Interviewer: This site on an aminomethyltransferase from the Terrabacteria group mixes hydrophobic strand residues with loops bearing prolines, arginines and a histidine. A binder has to cover the nonpolar surface while satisfying the polar groups beside it.

The target is: MVVGLQGLGRRAARHGYPVVGGTAADAPTVGHVTSGAPSPTLGYPVAMAYVTPEVSGVGTELAVDVRGRREPVRVVALPFYRRPDKG

The starting 94-residue minibinder is: SKLLSKKQLDMLKLELSFFYFLVKLMDKKAAKTFAKLADKAISDAKKGKSFKDVMKDGKKFYQKTAKDYIKKNGIKNEDLDDVDMNEKDIAKMP

In silico complex, binder last:
């Protein structure tokens, strides 16, 4: 499933970075990042990612594996805008 | 080789919609400009242009919009080189 990720640290995630079940070294891989950017209005980095359905719930705390470092993130609702907005 | 799969097109549209939302949070007028860049990016991708090339203008526009927003609002500088619109991975989708 495609979800939004709120970064809980300062680094934006990049495409292809693994999404893992938490910051523990043995946390299982549950997906991967597809895109990311800092957001000055939100004040934190955001990303899109594919994850397994089991961890796709809004509020789920996960991590992104950035070259062996487990950067904490939280699942957020994706912006659902289609152009024009349909629902 | 140059044919755009449905999965690639859907993902391209989803990525552009995500960044449209982020631009809209910064500046509603900028979001209208970004929407035009997104339409052009989709059209160019359908014509076989690389996803890196079609996303380039949108990426630069996001960076400029964010830079202007940061300066106008006195916010700490952010590393705007961290914008990643997935142009490489979309190109690899089946």
């Amino acid at each position: 499933m495609v979800v939004g990720l709120q970064g809980l640290g300062r680094r934006a995630a990049r495409h292809g970075y693994p999404v893992v079940g938490g910051t523990a070294a043995d946390a299982p891989t549950v997906g991967h990042v597809t895109s990311g950017a800092p957001s000055p209005t939100l004040g934190y980095p955001v990303a899109m990612a594919y994850v397994t359905p089991e961890v796709s719930g809004v509020g789920t705390e996960l991590a992104v594996d950035v070259r062996g470092r487990r950067e904490p993130v939280r699942v957020v609702a994706l912006p659902f805008y289609r152009r024009p907005d349909k629902g | 080789s140059k044919l755009l799969s449905k999965k690639q097109l859907d993902m391209l549209k989803l990525e552009l919609s995500f960044f449209y939302f982020l631009v809209k949070l910064m500046d509603k007028k900028a979001a209208k400009t970004f929407a035009k860049l997104a339409d052009k990016a989709i059209s160019d991708a359908k014509k076989g242009k690389s996803f890196k090339d079609v996303m380039k203008d949108g990426k630069k526009f996001y960076q400029k919009t964010a830079k202007d927003y940061i300066k106008k609002n006195g916010i700490k500088n952010e590393d705007l080189d961290d914008v990643d619109m997935n142009e490489k991975d979309i190109a690899k989708m089946p």

How do they meet?

Designer: Every structure and binding outcome here is a computed prediction, not a measurement. The binder's helix 1 lies across target Val46, Met48 and Pro79, and its helix 3 meets the stretch from target Ala37 to Thr41. A binder loop reaches target Arg14 and His15. Each mutant is made from, and compared with, the best design so far, the incumbent.

Interviewer: Binder Glu78, in a loop, only grazes target Pro38. What is the expected outcome of p.Glu78Asp?

Designer: Likely comparable to the incumbent, so glutamate stays. Aspartate rests against Pro38, but shortening the side chain while keeping its charge seems to matter little.

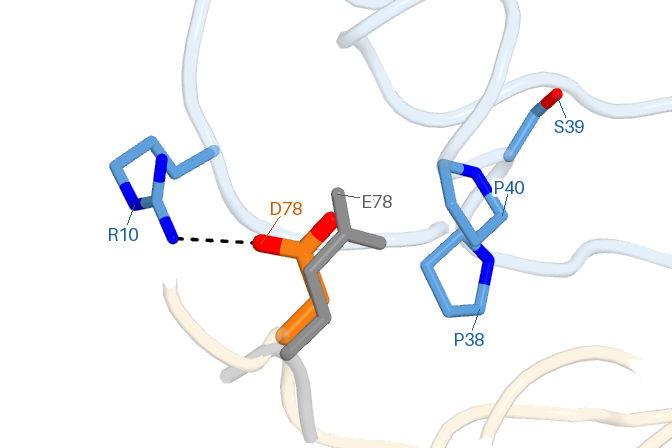
The p.Glu78Asp replacement, with the old side chain gray, the new one orange, and target Arg10, Pro38, Ser39 and Pro40 blue. Here and below, any dashes link polar atoms that lie close in one sampled model; some don't hold up in repeat predictions, and the text doesn't count them.

Interviewer: In helix 1, binder Phe21 lies against target Pro79. Is p.Phe21Gln predicted to bind more strongly or more weakly?

Designer: More strongly, and this mutant becomes the incumbent. Glutamine has no lasting target contact. Elsewhere, binder Asp81 gains a backbone hydrogen bond to target Arg14, and binder Met11 trades target Thr34 and Tyr50 for Val2. Removing the ring may let the binder settle differently.

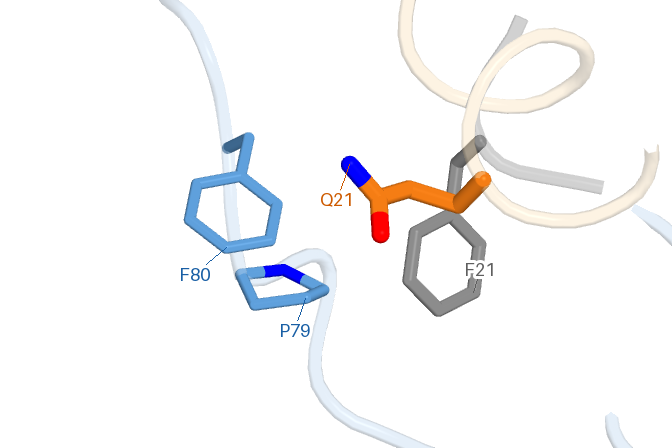
The p.Phe21Gln replacement beside target Pro79 and Phe80.

Interviewer: Binder Phe19, on the same helix, contacts target Ala37. Would you rate p.Phe19Leu positive, negative or null for predicted affinity?

Designer: Negative, most likely. Leucine loses steady contact with the target, and binder Tyr62 also leaves Ala37. The smaller side chain probably cannot fill the ring's space.

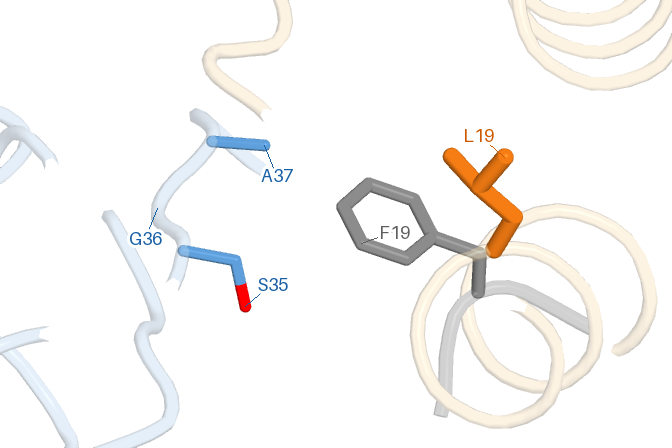
The p.Phe19Leu replacement with target Ser35, Gly36 and Ala37.

Interviewer: Does p.Phe19Tyr, which keeps a ring at that Ala37 contact, improve binding?

Designer: No, predicted binding worsens, so Phe19 stays. Tyrosine only brushes target Ser35, Gly36 and Ala37, while binder Val83 loses Ala37. Together, these mutants suggest a spot that suits a ring but has trouble accommodating an added hydroxyl.

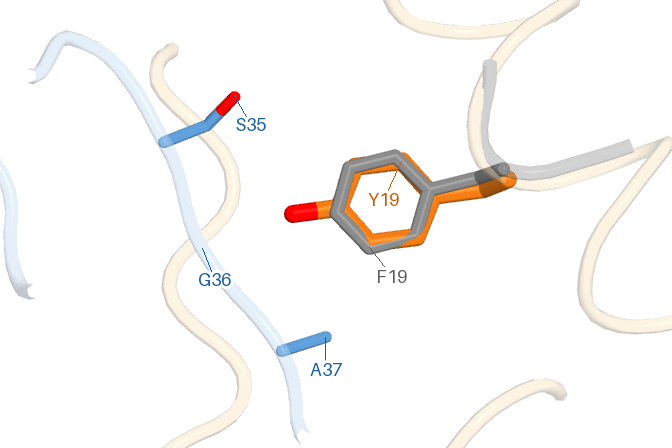
The p.Phe19Tyr replacement with target Ser35, Gly36 and Ala37.

Interviewer: Binder Gln21 has no regular partner on the target. What's the likely effect of p.Gln21Asp?

Designer: No real change is predicted, and glutamine remains. Aspartate touches target Tyr81 and hydrogen-bonds to its backbone. That bond may merely repay the cost of taking water away from a charged group.

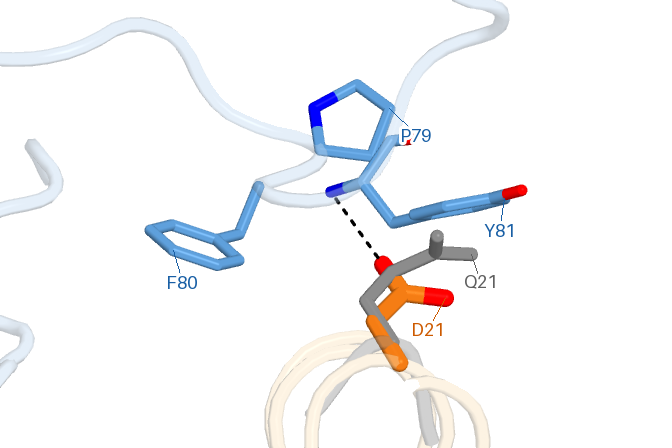
The p.Gln21Asp replacement near target Pro79, Phe80 and Tyr81.

Interviewer: Binder Tyr20, in helix 1, also lacks a steady target contact. What do you expect from p.Tyr20Ile?

Designer: Predicted binding is comparable, so tyrosine stays. Isoleucine finds no partner either, suggesting that this position contributes little to the interface.

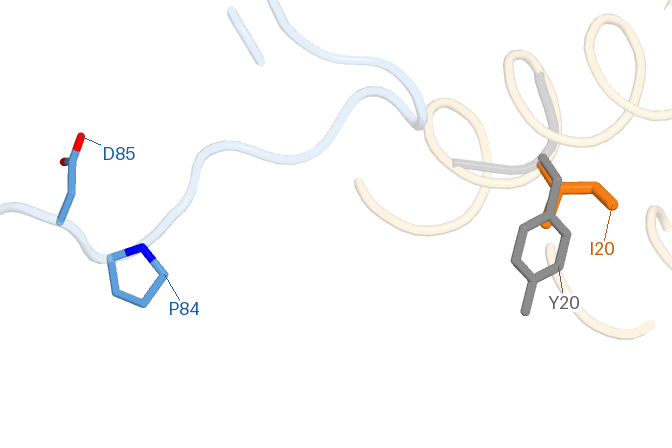
The p.Tyr20Ile replacement with target Pro84 and Asp85.

Interviewer: Binder Glu15, in helix 1, hydrogen-bonds to target Ser35 and leans on Met48. Is p.Glu15Leu a stronger binder or a weaker one?

Designer: A weaker one, by prediction, so glutamate is kept. Leucine preserves the Met48 contact but cannot make the hydrogen bond. Glutamate probably does two jobs, packing with its carbon stem and bonding with its tip.

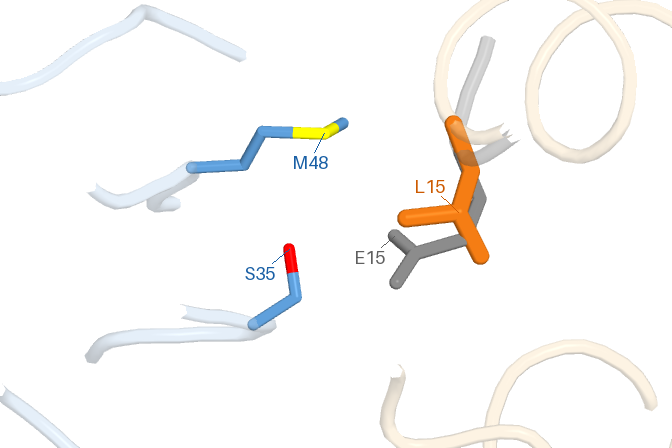
The p.Glu15Leu replacement beside target Ser35 and Met48.

Interviewer: Further along that helix, binder Leu25 touches target Thr41 and Leu42. How do you rate p.Leu25Glu for predicted affinity?

Designer: Null, most likely, and the incumbent stands. Glutamate contacts Thr41 and hydrogen-bonds to it, but gives up Leu42. The polar gain may offset the lost hydrophobic contact.

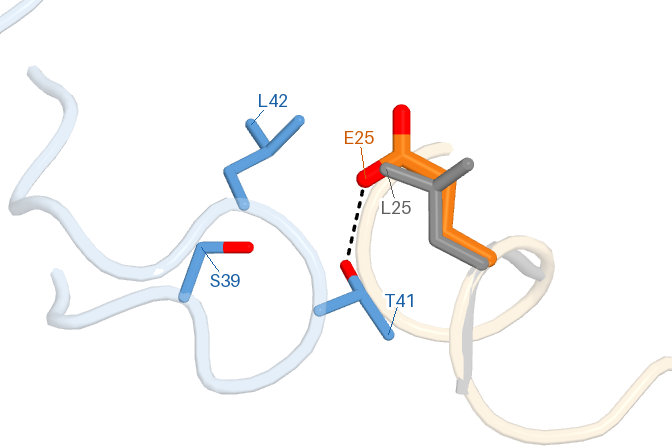
The p.Leu25Glu replacement near target Ser39, Thr41 and Leu42.

Interviewer: Binder loop residue Asp84 hydrogen-bonds to the backbone of target His15, and its own backbone pairs with that of target Gly36. Does p.Asp84Glu improve binding?

Designer: No, it's predicted to be roughly neutral, so aspartate stays. Glutamate keeps both bonds and adds packing against target Arg14 and His15, while binder Leu14 loses target Met48. Either length of acid seems to fit.

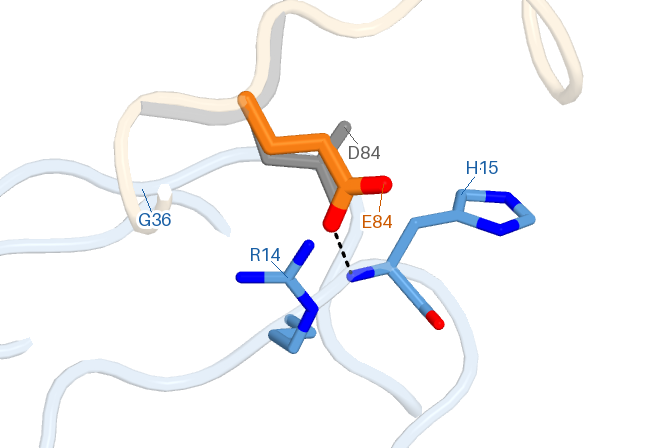
The p.Asp84Glu replacement with target Arg14, His15 and Gly36.

Interviewer: Binder Val54, in helix 3, makes no sustained target contact. What's the likely effect of p.Val54Ile?

Designer: A predicted gain in binding, making this the incumbent. Isoleucine also stays off the target. Binder Gln21 picks up target Tyr81 and binder Ala66 loses target Pro40, but the contacts don't explain the gain. The extra carbon might improve packing within the binder.

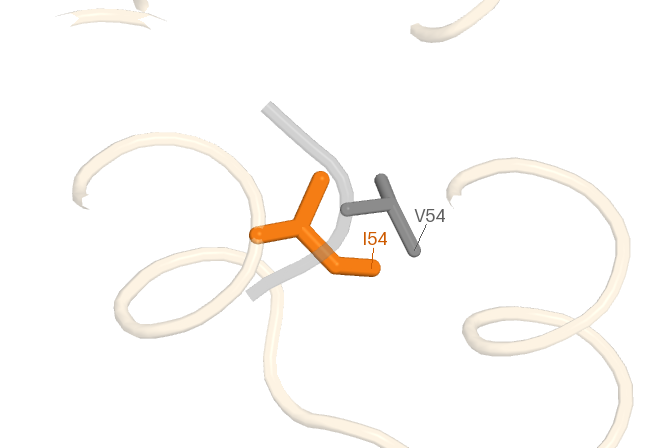
The p.Val54Ile replacement, with no target residue near enough to draw.

Interviewer: Binder Leu22, in helix 1, sits against target Val46. What is the expected outcome of p.Leu22Arg?

Designer: Likely severely impaired, so leucine remains. Arginine still reaches Val46, but binder Leu25 loses target Leu42 and binder Gln21 loses target Tyr81. A long, charged side chain is probably costly to bury in this nonpolar patch.

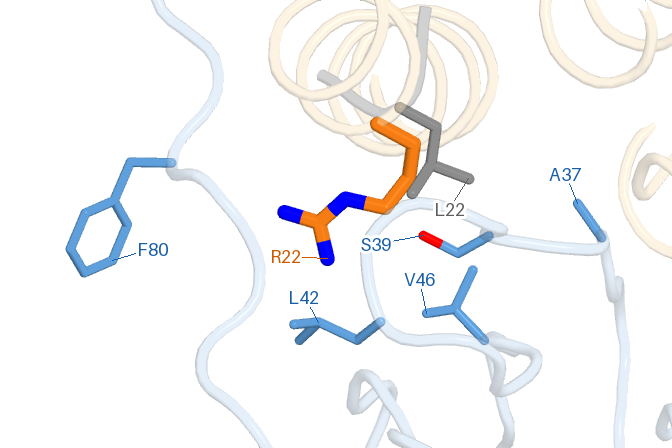
The p.Leu22Arg replacement among target Ala37, Ser39, Leu42, Val46 and Phe80.

Interviewer: Nearby, binder Lys24 has no persistent target contact. Is p.Lys24Arg stronger or weaker than the incumbent?

Designer: Neither; it is modelled as binding equivalently and isn't carried forward. Arginine skims target Tyr81, which binder Leu25 now touches too. Such glancing contact probably adds little.

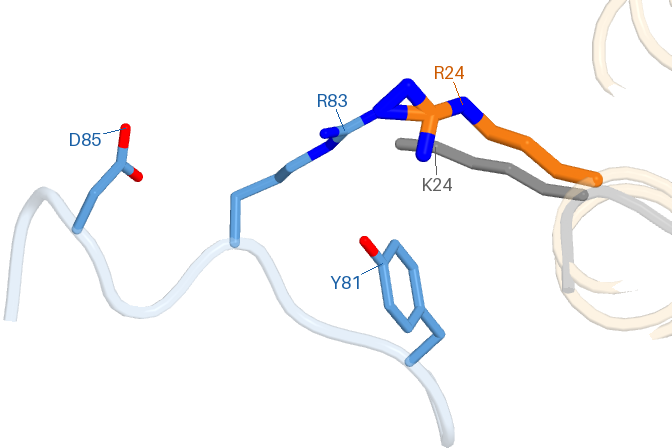
The p.Lys24Arg replacement near target Tyr81, Arg83 and Asp85.

Interviewer: Binder Leu14, in helix 1, nestles among target Val2, Met48 and Leu78. Is p.Leu14Trp positive, negative or null for predicted affinity?

Designer: Negative, most likely, so leucine stays. Tryptophan manages only faint contact with Met48, and binder Met11 loses Val2. The large ring system seems too bulky to settle where leucine fits.

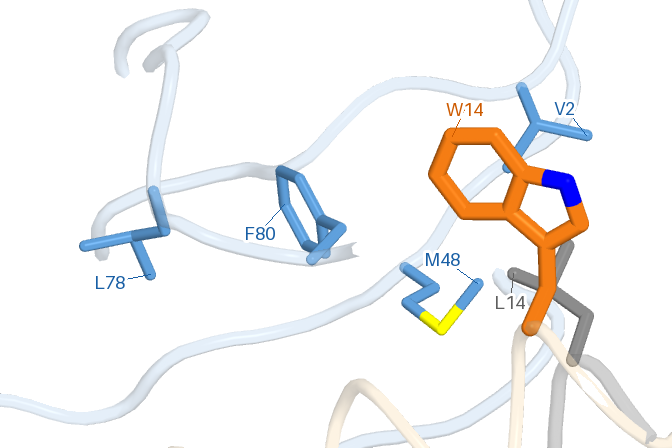
The p.Leu14Trp replacement with target Val2, Met48, Leu78 and Phe80.

Interviewer: In helix 4, binder Asp89 hydrogen-bonds to target His15 and His32 and touches Tyr50. Does p.Asp89Phe improve binding?

Designer: Yes, in the prediction, and it becomes the incumbent. Phenylalanine lies against target His32 and Thr34, while binder Asp84 gains a hydrogen bond to His15. Covering this strand surface with a ring may be worth more than hydrogen bonds for which water competes.

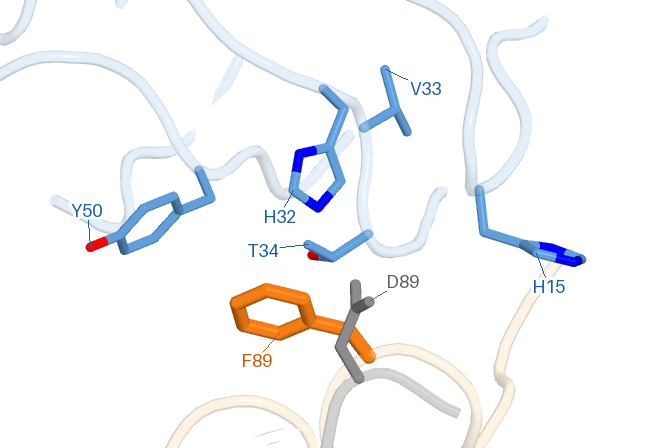
The p.Asp89Phe replacement near target His15, His32, Thr34 and Tyr50.

Interviewer: Binder Leu25 still rests on target Thr41 and Leu42. What's the likely effect of p.Leu25Tyr?

Designer: A predicted loss in binding, so leucine is retained. Tyrosine touches the same residues, while binder Asn86 shifts its hydrogen bonding from target Thr34 to Ser35. The contacts give no clear cause, though glutamate's being tolerated suggests that bulk matters more than polarity.

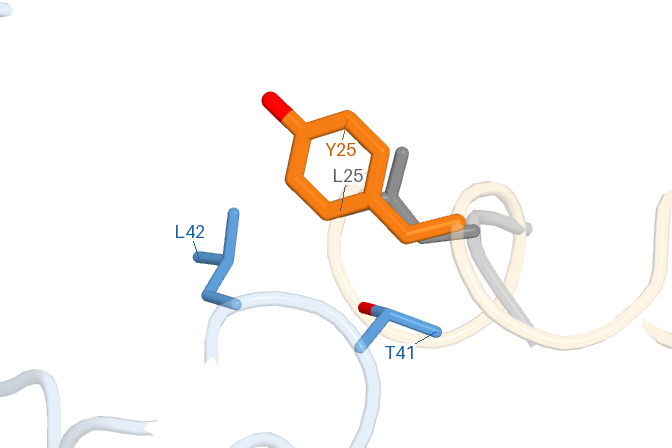
The p.Leu25Tyr replacement beside target Thr41 and Leu42.

Interviewer: Binder loop residue Lys76 lies near target Arg10, another positive charge. How is p.Lys76Arg expected to compare?

Designer: Likely impaired, and lysine stays. Arginine now presses against Arg10, and binder Asn86 loses its bond to the backbone of target Thr34. Closer contact between like charges may increase their repulsion.

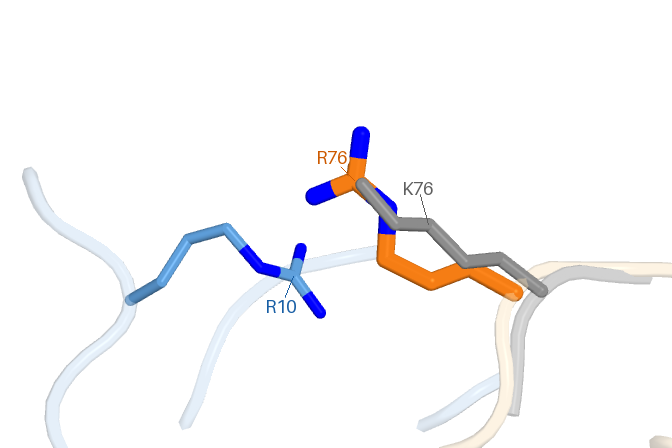
The p.Lys76Arg replacement beside target Arg10.

Interviewer: Binder Phe18, in helix 1, contacts target Val46, Ala47, Met48, Leu78 and Pro79. Does p.Phe18Ile make a stronger binder or a weaker one?

Designer: A far weaker one is predicted, so phenylalanine stays. The mutant cannot be placed reliably on the target, leaving its contacts unknown. A short, branched side chain presumably cannot span the hydrophobic patch that the ring covers.

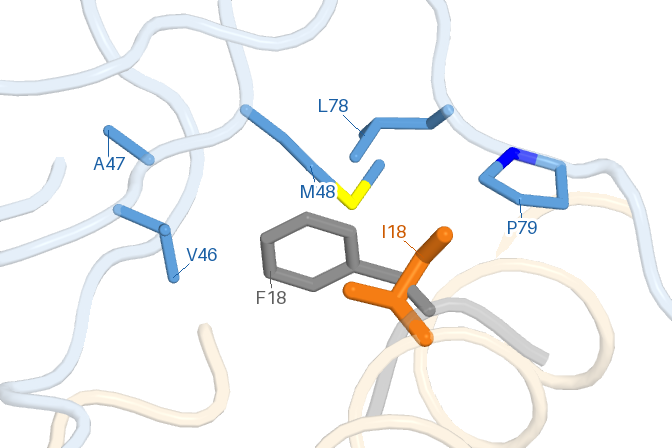
The p.Phe18Ile replacement with target Val46, Ala47, Met48, Leu78 and Pro79.

Interviewer: Binder Phe89 covers target His32 and Thr34. How do you rate p.Phe89Ile for predicted affinity?

Designer: Negative, most likely, and the ring is kept. Isoleucine holds Thr34 but loses His32. Hydrophobicity alone appears insufficient, and phenylalanine's reach and flat face probably matter.

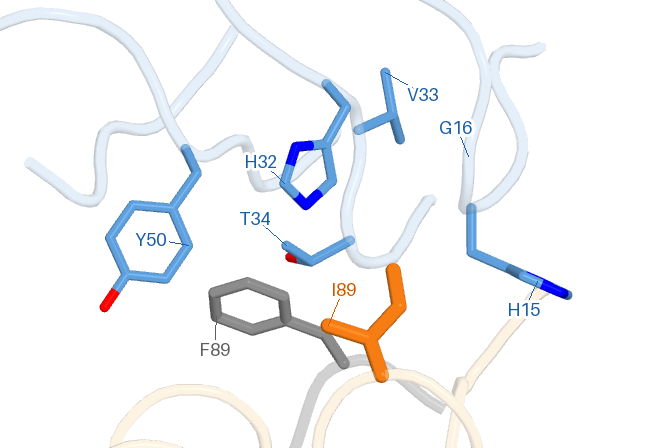
The p.Phe89Ile replacement near target His15, His32, Thr34 and Tyr50.

Interviewer: Binder Asp84 now lies against target Arg14 and His15, bonding to His15's side chain and backbone and to the backbone of Gly36. Does p.Asp84His improve binding?

Designer: No, predicted binding is much worse, so aspartate remains. Histidine keeps the Arg14 contact and the Gly36 backbone bond but loses every interaction with His15. Binder Asp81 also loses its bond to Arg14. Since glutamate is tolerated, a carboxylate is probably what suits this spot.

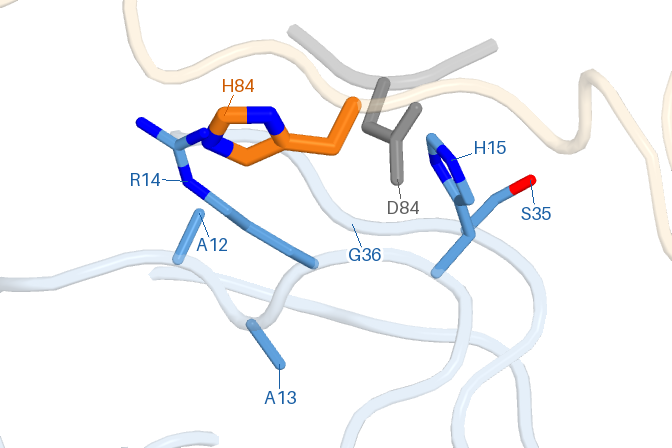
The p.Asp84His replacement with target Arg14, His15, Ser35 and Gly36.

Interviewer: Which design is best overall?

Designer: The one carrying p.Phe21Gln, p.Val54Ile and p.Asp89Phe. It is predicted to bind far better than the starting design, and its interface is modelled with confidence.

Its sequence is: SKLLSKKQLDMLKLELSFFYQLVKLMDKKAAKTFAKLADKAISDAKKGKSFKDIMKDGKKFYQKTAKDYIKKNGIKNEDLDDVDMNEKFIAKMP

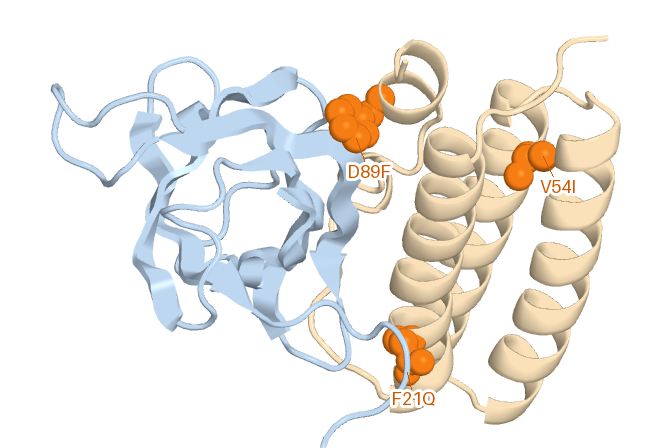
The final complex, with the target pale blue, the binder pale orange, and side chains that differ from the start as orange spheres.

Interviewer: What does this target want from a binder?

Designer: The predictions favor a closely fitted hydrophobic face on helix 1. Binder Phe18 is central, covering target Val46 through Met48, Leu78 and Pro79, with binder Leu14 and Leu22 on either side. They also favor phenylalanine at binder position 19, by target Ser35 and Gly36, and glutamate at 15, although its bond to Ser35 is absent from the final model.

Beyond that face, they favor an acid at binder position 84, against target Arg14 and His15, and an aromatic ring at 89, over target His32 and Thr34. Binder position 21 does better with a polar side chain than with phenylalanine, and isoleucine at 54 seems to help indirectly.

The predictions argue against shrinking the binder's rings at 18, 19 or 89, putting arginine at 22 or 76, or exchanging the acid at 84 for histidine. Extra bulk is also disfavored where the fit already looks close, as with tryptophan at 14 and tyrosine at 19 or 25.